The starting design was a 76-residue helical minibinder that could not be placed with confidence on its target, a PilZ domain-containing protein from Alphaproteobacteria.

Target sequence: MFANRRQSERRACRNVAKIQMGTGSLPRDCMITDISSGGVKVIAEYLEIPEEFTIILSSGGPRQCRLAWRIGHEFGAQFVD

Starting binder: SSLLSGFSEEERARLTAVADQIIERAERMGMSVEEHFERLVEQNIIDFPFDIIMGARGSEEAREVFLELLLERARQ

Predicted complex (target, then binder):
């Protein structure tokens, strides 16, 4: 029996977004490569990614995130808002 | 371990790094590793590493192997 255990569809994409890593910091450019209702995969060079941060989507506005994993310049994050 | 058979050295390192990060975060959150992993799967977040490494969206077999890796490493 094939069962889809995911609650949300994941879509590959190449959308430019902003990442804000603190209330006093300027948003930085990043690229979203996969997105679902539960989270995102992001490419962002030369950034120290904190445990919690905001991703500002070009069409969806700000989303509160928690870091789930990181490998080099790629990371996955959960939406927590 | 044979769990990672068929992956390159780089792929093994990436899978292990993700596994260790999931374990560390589960501990910090006061959750079991299995519970935290299941939440990430339900939120469609964990398949991202498999998709990157294997060039496809995650599969049931890849998920099961990764869960076994998580549980093996968490017991150490």
């Amino acid at each position: 029996m094939f069962a889809n255990r995911r609650q949300s569809e994941r879509r590959a994409c190449r959308n430019v977004a902003k990442i804000q890593m603190g209330t006093g910091s300027l948003p930085r450019d990043c690229m979203i490569t996969d997105i679902s209702s539960g989270g995102v995969k992001v490419i962002a060079e030369y950034l120290e990614i904190p445990e919690e941060f905001t991703i500002i989507l070009s069409s969806g506005g700000p989303r509160q995130c928690r870091l789930a994993w990181r490998i080099g310049h790629e990371f996955g994050a959960q939406f927590v808002d | 371990s044979s769990l990672l058979s068929g992956f390159s050295e780089e792929e093994r390192a990436r899978l292990t790094a993700v596994a260790d990060q999931i374990i560390e975060r589960a501990e910090r959150m006061g959750m079991s590793v299995e519970e935290h992993f299941e939440r990430l799967v339900e939120q469609n977040i964990i398949d991202f590493p498999f998709d990157i490494i294997m060039g496809a969206r995650g599969s049931e077999e890849a998920r099961e192997v990764f869960l076994e890796l998580l549980l093996e490493r968490a017991r150490q």

All structures and binding outcomes here came from computation, and none was measured. Each candidate was made from the best design so far, called the parent, and compared with it.

## Candidate 1: R39E

R39E, in binder helix 2, was neither favored nor disfavored by the calculation. Reversing the charge left the binder's placement just as uncertain, and the starting design remained the parent.

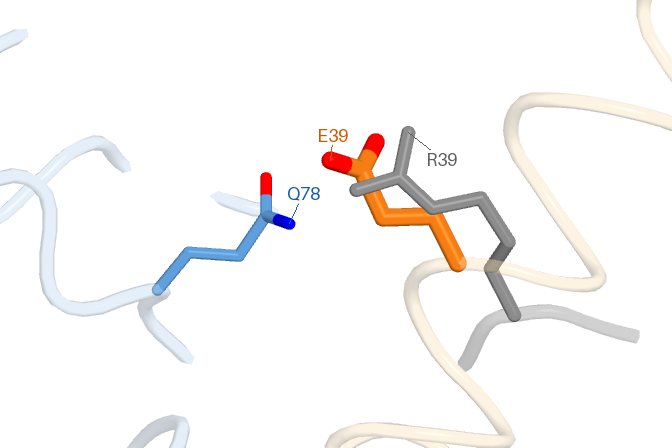
R39E near target Q78, with the old side chain in gray, the new one in orange and the target in blue. Each close-up shows one of several predicted models, with close polar atoms joined by dashes; the discussion ignores those that don't recur across predictions.

## Candidate 2: E42R

The calculation disfavored E42R, the opposite charge reversal on the same helix. Neither version docked reliably, so no contacts could explain the result.

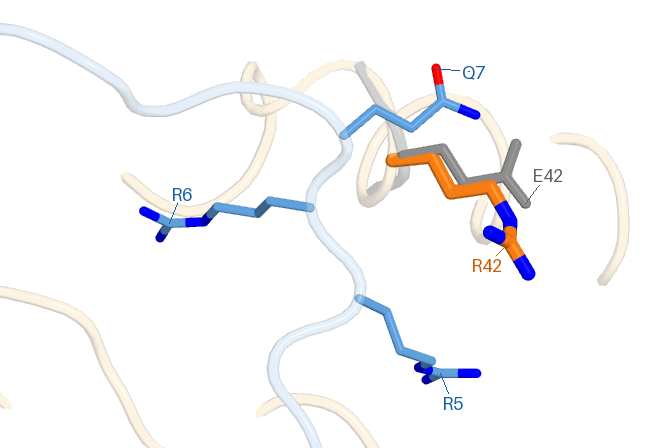
E42R with target R5, R6 and Q7.

## Candidate 3: L40Y

L40Y, also in helix 2, was disfavored. Tyrosine is bulkier and more polar than leucine, but without a dependable structure the cause stayed unknown.

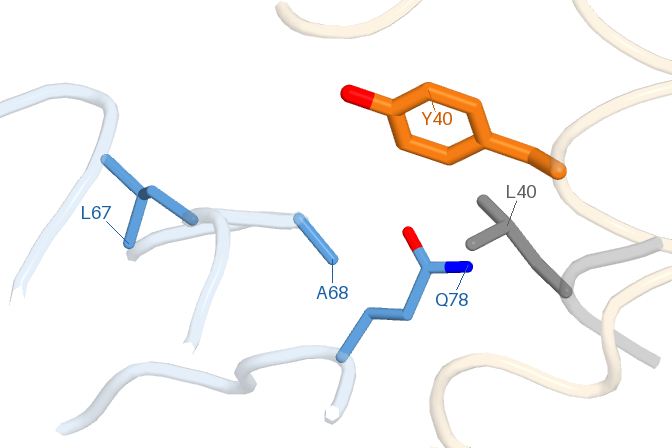
L40Y with target L67, A68 and Q78.

## Candidate 4: I45V

I45V, in helix 3, was favored by the calculation and carried forward. The binder now took a defined position, with V45 making a backbone hydrogen bond to target W69 and resting against target G76, A77 and Q78. Valine keeps isoleucine's branching but is one carbon smaller, which may have let the backbone approach the target's strands closely enough to bond.

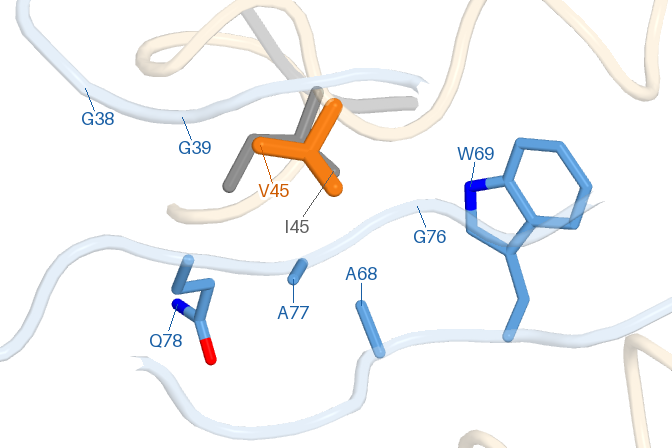
I45V among target residues including W69, G76, A77 and Q78.

## Candidate 5: Q43L

Q43L, at the end of helix 2, was disfavored relative to the new parent. Q43 had touched target G38, made a backbone hydrogen bond to target S36 and also hydrogen-bonded to target Q78. With leucine the placement became uncertain, suggesting that a purely hydrophobic side chain suited this polar spot poorly.

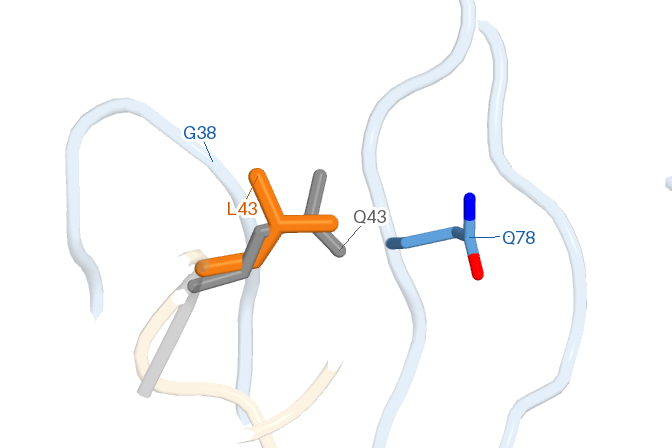
Q43L with target G38 and Q78.

## Candidate 6: L40N

The calculation strongly disfavored L40N. Leucine had lain against target Q78, and with asparagine the binder no longer docked reliably. Although glutamine has a polar tip, its stem offers a nonpolar surface, which leucine probably covered better.

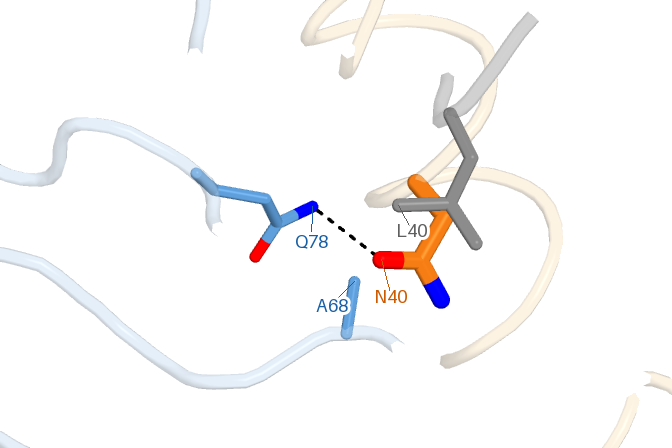
L40N with target A68 and Q78.

## Candidate 7: R28E

R28E, in helix 1, was disfavored. R28 had formed a salt bridge with target E51, and the mutant had no dependable placement. Glutamate would put two negative charges together, plausibly turning attraction into repulsion.

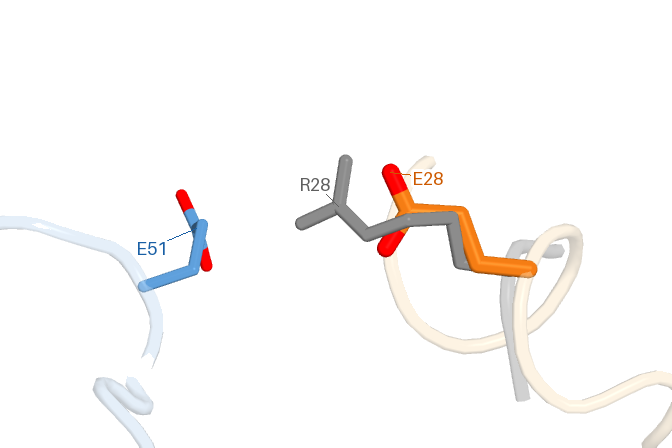
R28E with target E51.

## Candidate 8: R39E and Q43S

Together, R39E and Q43S in helix 2 were favored, and both entered the parent. S43 kept glutamine's hydrogen bonds and its contact with target G38, and also settled against target Q78. E39 leaned on that same Q78, which R39 had only grazed. Nearby, binder V45 traded contact with target A77 for target G39.

A smaller polar residue may have allowed a closer fit. R39E alone had been neutral, but in a different parent, so the credit could not be divided.

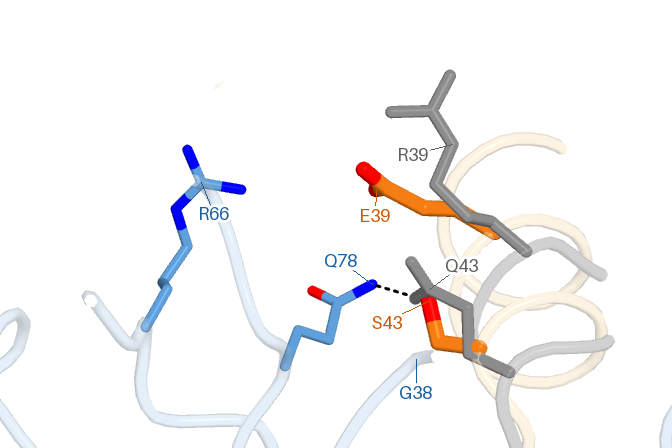
Q43S and R39E with target G38, R66 and Q78.

## Candidate 9: R28Q and L40V

Pairing R28Q with L40V was heavily disfavored by the calculation. In the parent, R28 paired with target E51 and L40 sat against target A68 and Q78; the mutant could not be placed confidently. Glutamine lacks the charge for a salt bridge and valine has less reach than leucine, so either mutation could have contributed.

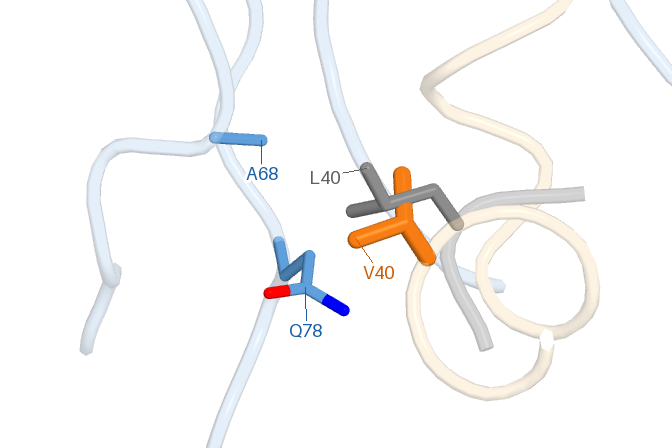
L40V with target A68 and Q78.

## Candidate 10: F48N

F48N, in helix 3, was disfavored. The phenyl ring had nestled among target R10, D34, K41 and W69, whereas asparagine only brushed R10. Elsewhere, binder V45 shifted its contacts, binder P49 lost target W69, and binder R63 came near the like-charged target R5. A broad ring can cover both tryptophan and the carbon stems of charged residues, which a small amide apparently could not.

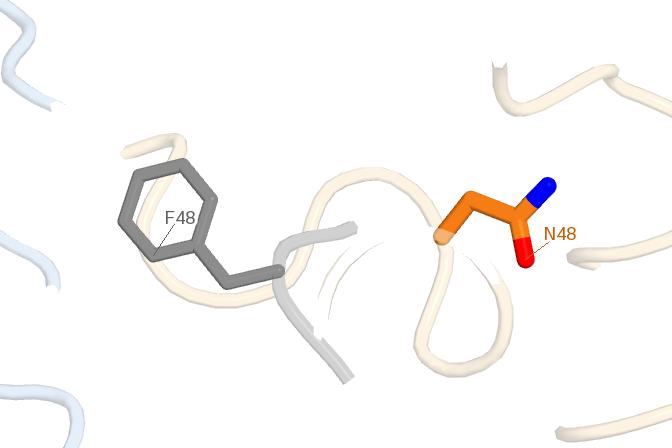
F48N, with the old binder laid onto the new pose.

## Candidate 11: R25W and L40T

The calculation came out strongly against R25W with L40T. From helix 1, R25 had made a salt bridge with target E51, hydrogen-bonded to the backbone of target L67 and A68, and touched A68. L40 had contacted target A68 and Q78. The mutant's position was unresolved. Tryptophan cannot reproduce arginine's charged network, and threonine is shorter and more polar than leucine, making both plausible causes.

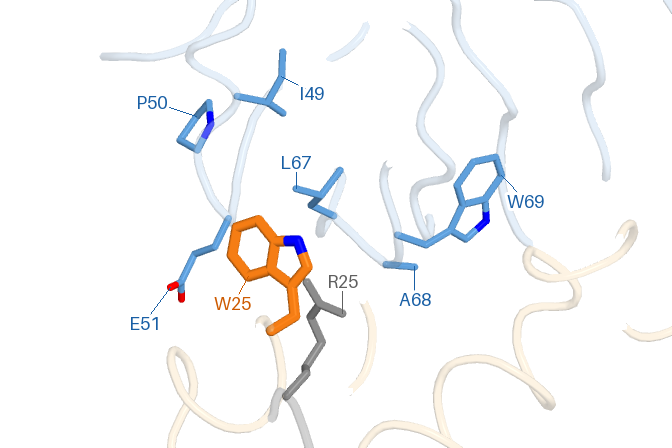
R25W with target residues including E51, L67, A68 and W69.

## Candidate 12: F48L and I52N

F48L and I52N, both in helix 3, were disfavored as a pair. L48 still met target K41 and W69 but lost target R10 and D34, while position 52 had no consistent target contact before or after. The smaller footprint suggested that hydrophobicity alone could not replace the ring, although asparagine at 52 might also have destabilized the helix.

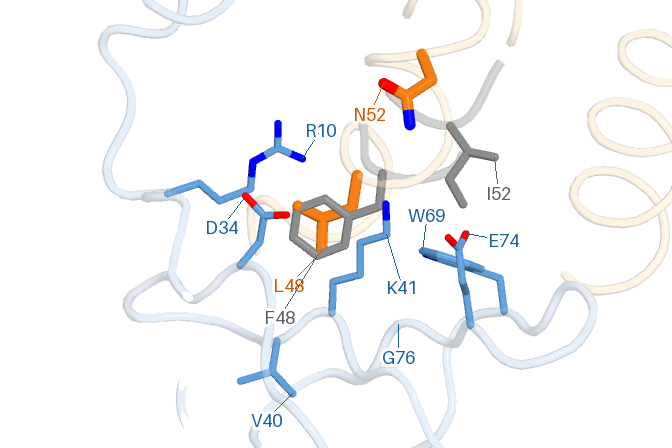
F48L and I52N with target residues including R10, D34, K41 and W69.

## Candidate 13: H36Y

The calculation favored H36Y, in helix 2, and it was kept. Histidine had only skimmed target Q78; tyrosine reached target L67 and A68 as well, though all these contacts were light. Binder R25 also gained contact with target L67. The larger ring may have helped by filling out the edge of the interface and supporting that arginine.

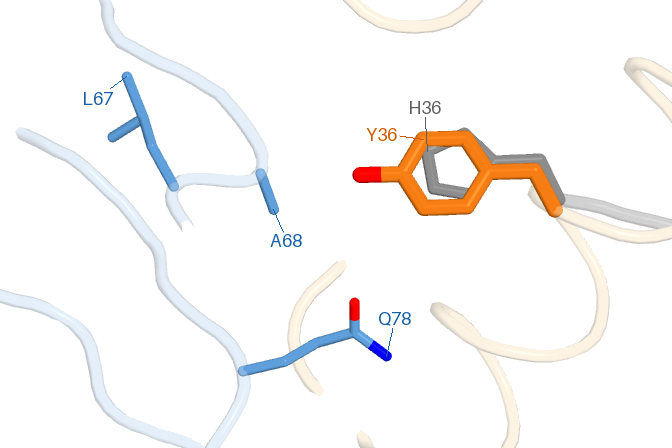
H36Y with target L67, A68 and Q78.

## Candidate 14: L40A, E42D and D51L

The combination of L40A, E42D and D51L was strongly disfavored. L40 had rested on target Q78, E42 had grazed target R5 and S8, and D51 in helix 3 had formed a salt bridge with target R10. No reliable placement survived. Losing leucine's bulk or the charge at 51 seemed likelier causes than shortening E42, but the effects were not separated.

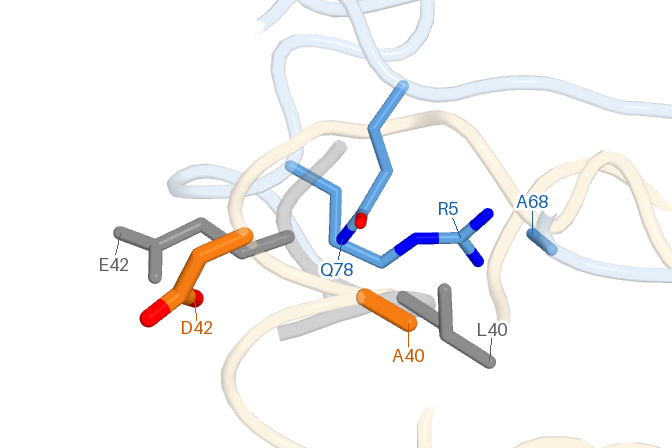
E42D and L40A with target R5, A68 and Q78.

## Candidate 15: R28M, S43T and P49D

R28M, S43T and P49D were together disfavored by a wide margin. M28 lost the salt bridge and scarcely reached target E51. T43 kept its contact with target G38 and its hydrogen bond to target Q78, but lost the backbone bond to target S36. In helix 3, P49 had lain against target W69, whereas D49 sat near the negatively charged target E74. A new hydrogen bond from binder E39 to target Q78 apparently could not offset these changes.

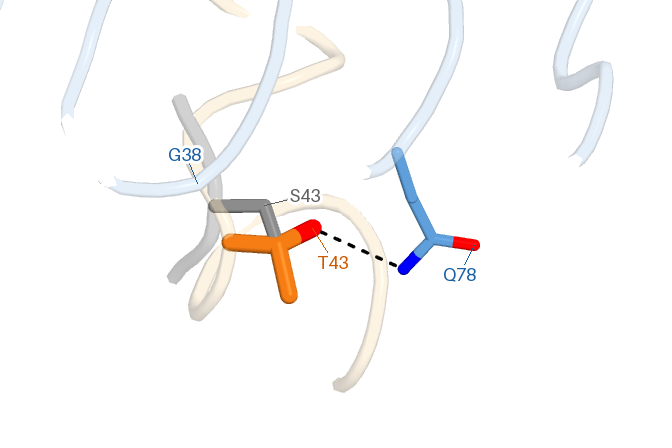
S43T with target G38 and Q78.

## Candidate 16: R25L

R25L was sharply disfavored by the calculation. Arginine had linked target E51 to the backbone of target L67 and A68 while lying against both, and with leucine the docking became uncertain. Leucine offers nonpolar contact but no charge or side-chain hydrogen bonds, so this single mutation pointed to the importance of arginine's polar tip.

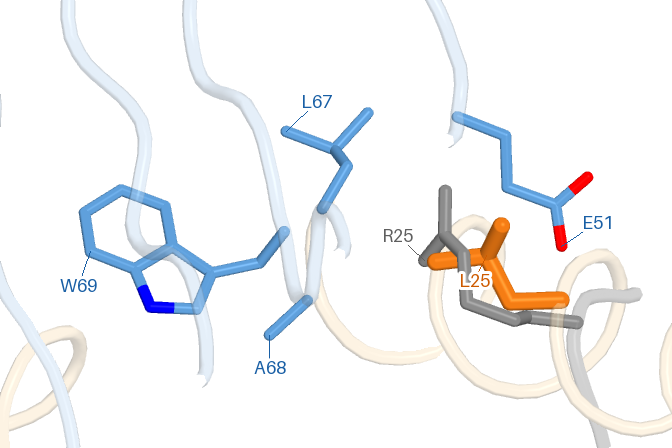
R25L with target E51, L67, A68 and W69.

## Candidate 17: E42R, P49A and S59T

The calculation strongly favored E42R, P49A and S59T together, and all three were kept. R42 gave up glutamate's faint contacts with target R5 and S8, A49 touched target W69 as proline had, and position 59 in helix 4 made no lasting target contact in either form. Elsewhere, binder N44, V45 and F48 gained contact with target S36, G76 and I35, respectively, while binder S43 lost its hydrogen bond to target Q78.

Alanine suits a helix better than proline and may have let helix 3 seat more closely. E42R alone had been disfavored in the starting design, but no mutation was isolated in this parent, so the source of the gain remained uncertain.

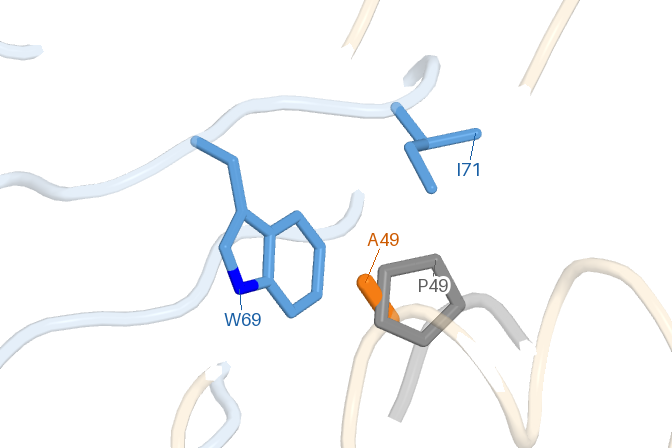
P49A with target W69 and I71.

## The final design

Candidate 17 was the best overall and was strongly favored over the start, with a confidently predicted interface. It carried H36Y, R39E, E42R, Q43S, I45V, P49A and S59T.

Final binder: SSLLSGFSEEERARLTAVADQIIERAERMGMSVEEYFEELVRSNVIDFAFDIIMGARGTEEAREVFLELLLERARQ

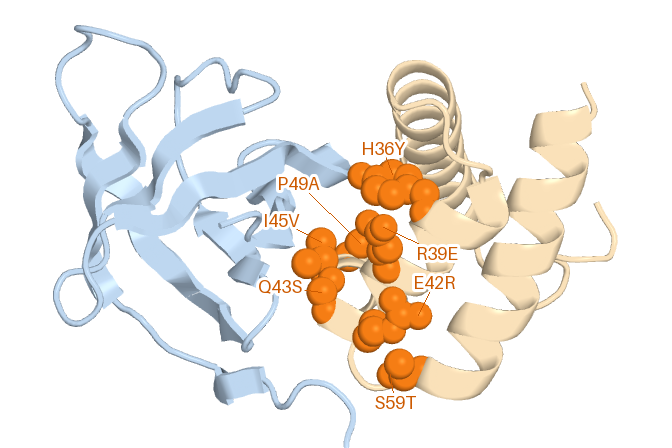
The final complex, with the target in pale blue, the binder in pale orange and the side chains that differ from the start as orange spheres.

## What this target wants

The predictions favored a closely fitted nonpolar center on the target's strands: a compact valine at binder position 45, with its backbone bonded to target W69, and an aromatic ring at 48 spanning target R10, D34, K41 and W69. Leucine was preferred at 40, against target Q78. In the final model, binder V18, A49, I52 and I53 extended the cover over target W69 and I71, though their individual contributions were not established.

Around that center, the predictions favored arginines at binder positions 25 and 28 facing target E51, with R25 also bonding to the target's backbone, and tyrosine at 36. The favored combinations had a small polar serine at 43 beside target S36 and G38, and retained D51 opposite target R10.

The calculations argued against removing the charge at 25, reversing it at 28, shrinking the ring at 48, placing leucine at 43, or making 40 bulkier or polar. Shorter residues at 40 and an acid at 49, near target E74, also looked best avoided, though they were seen only alongside other mutations.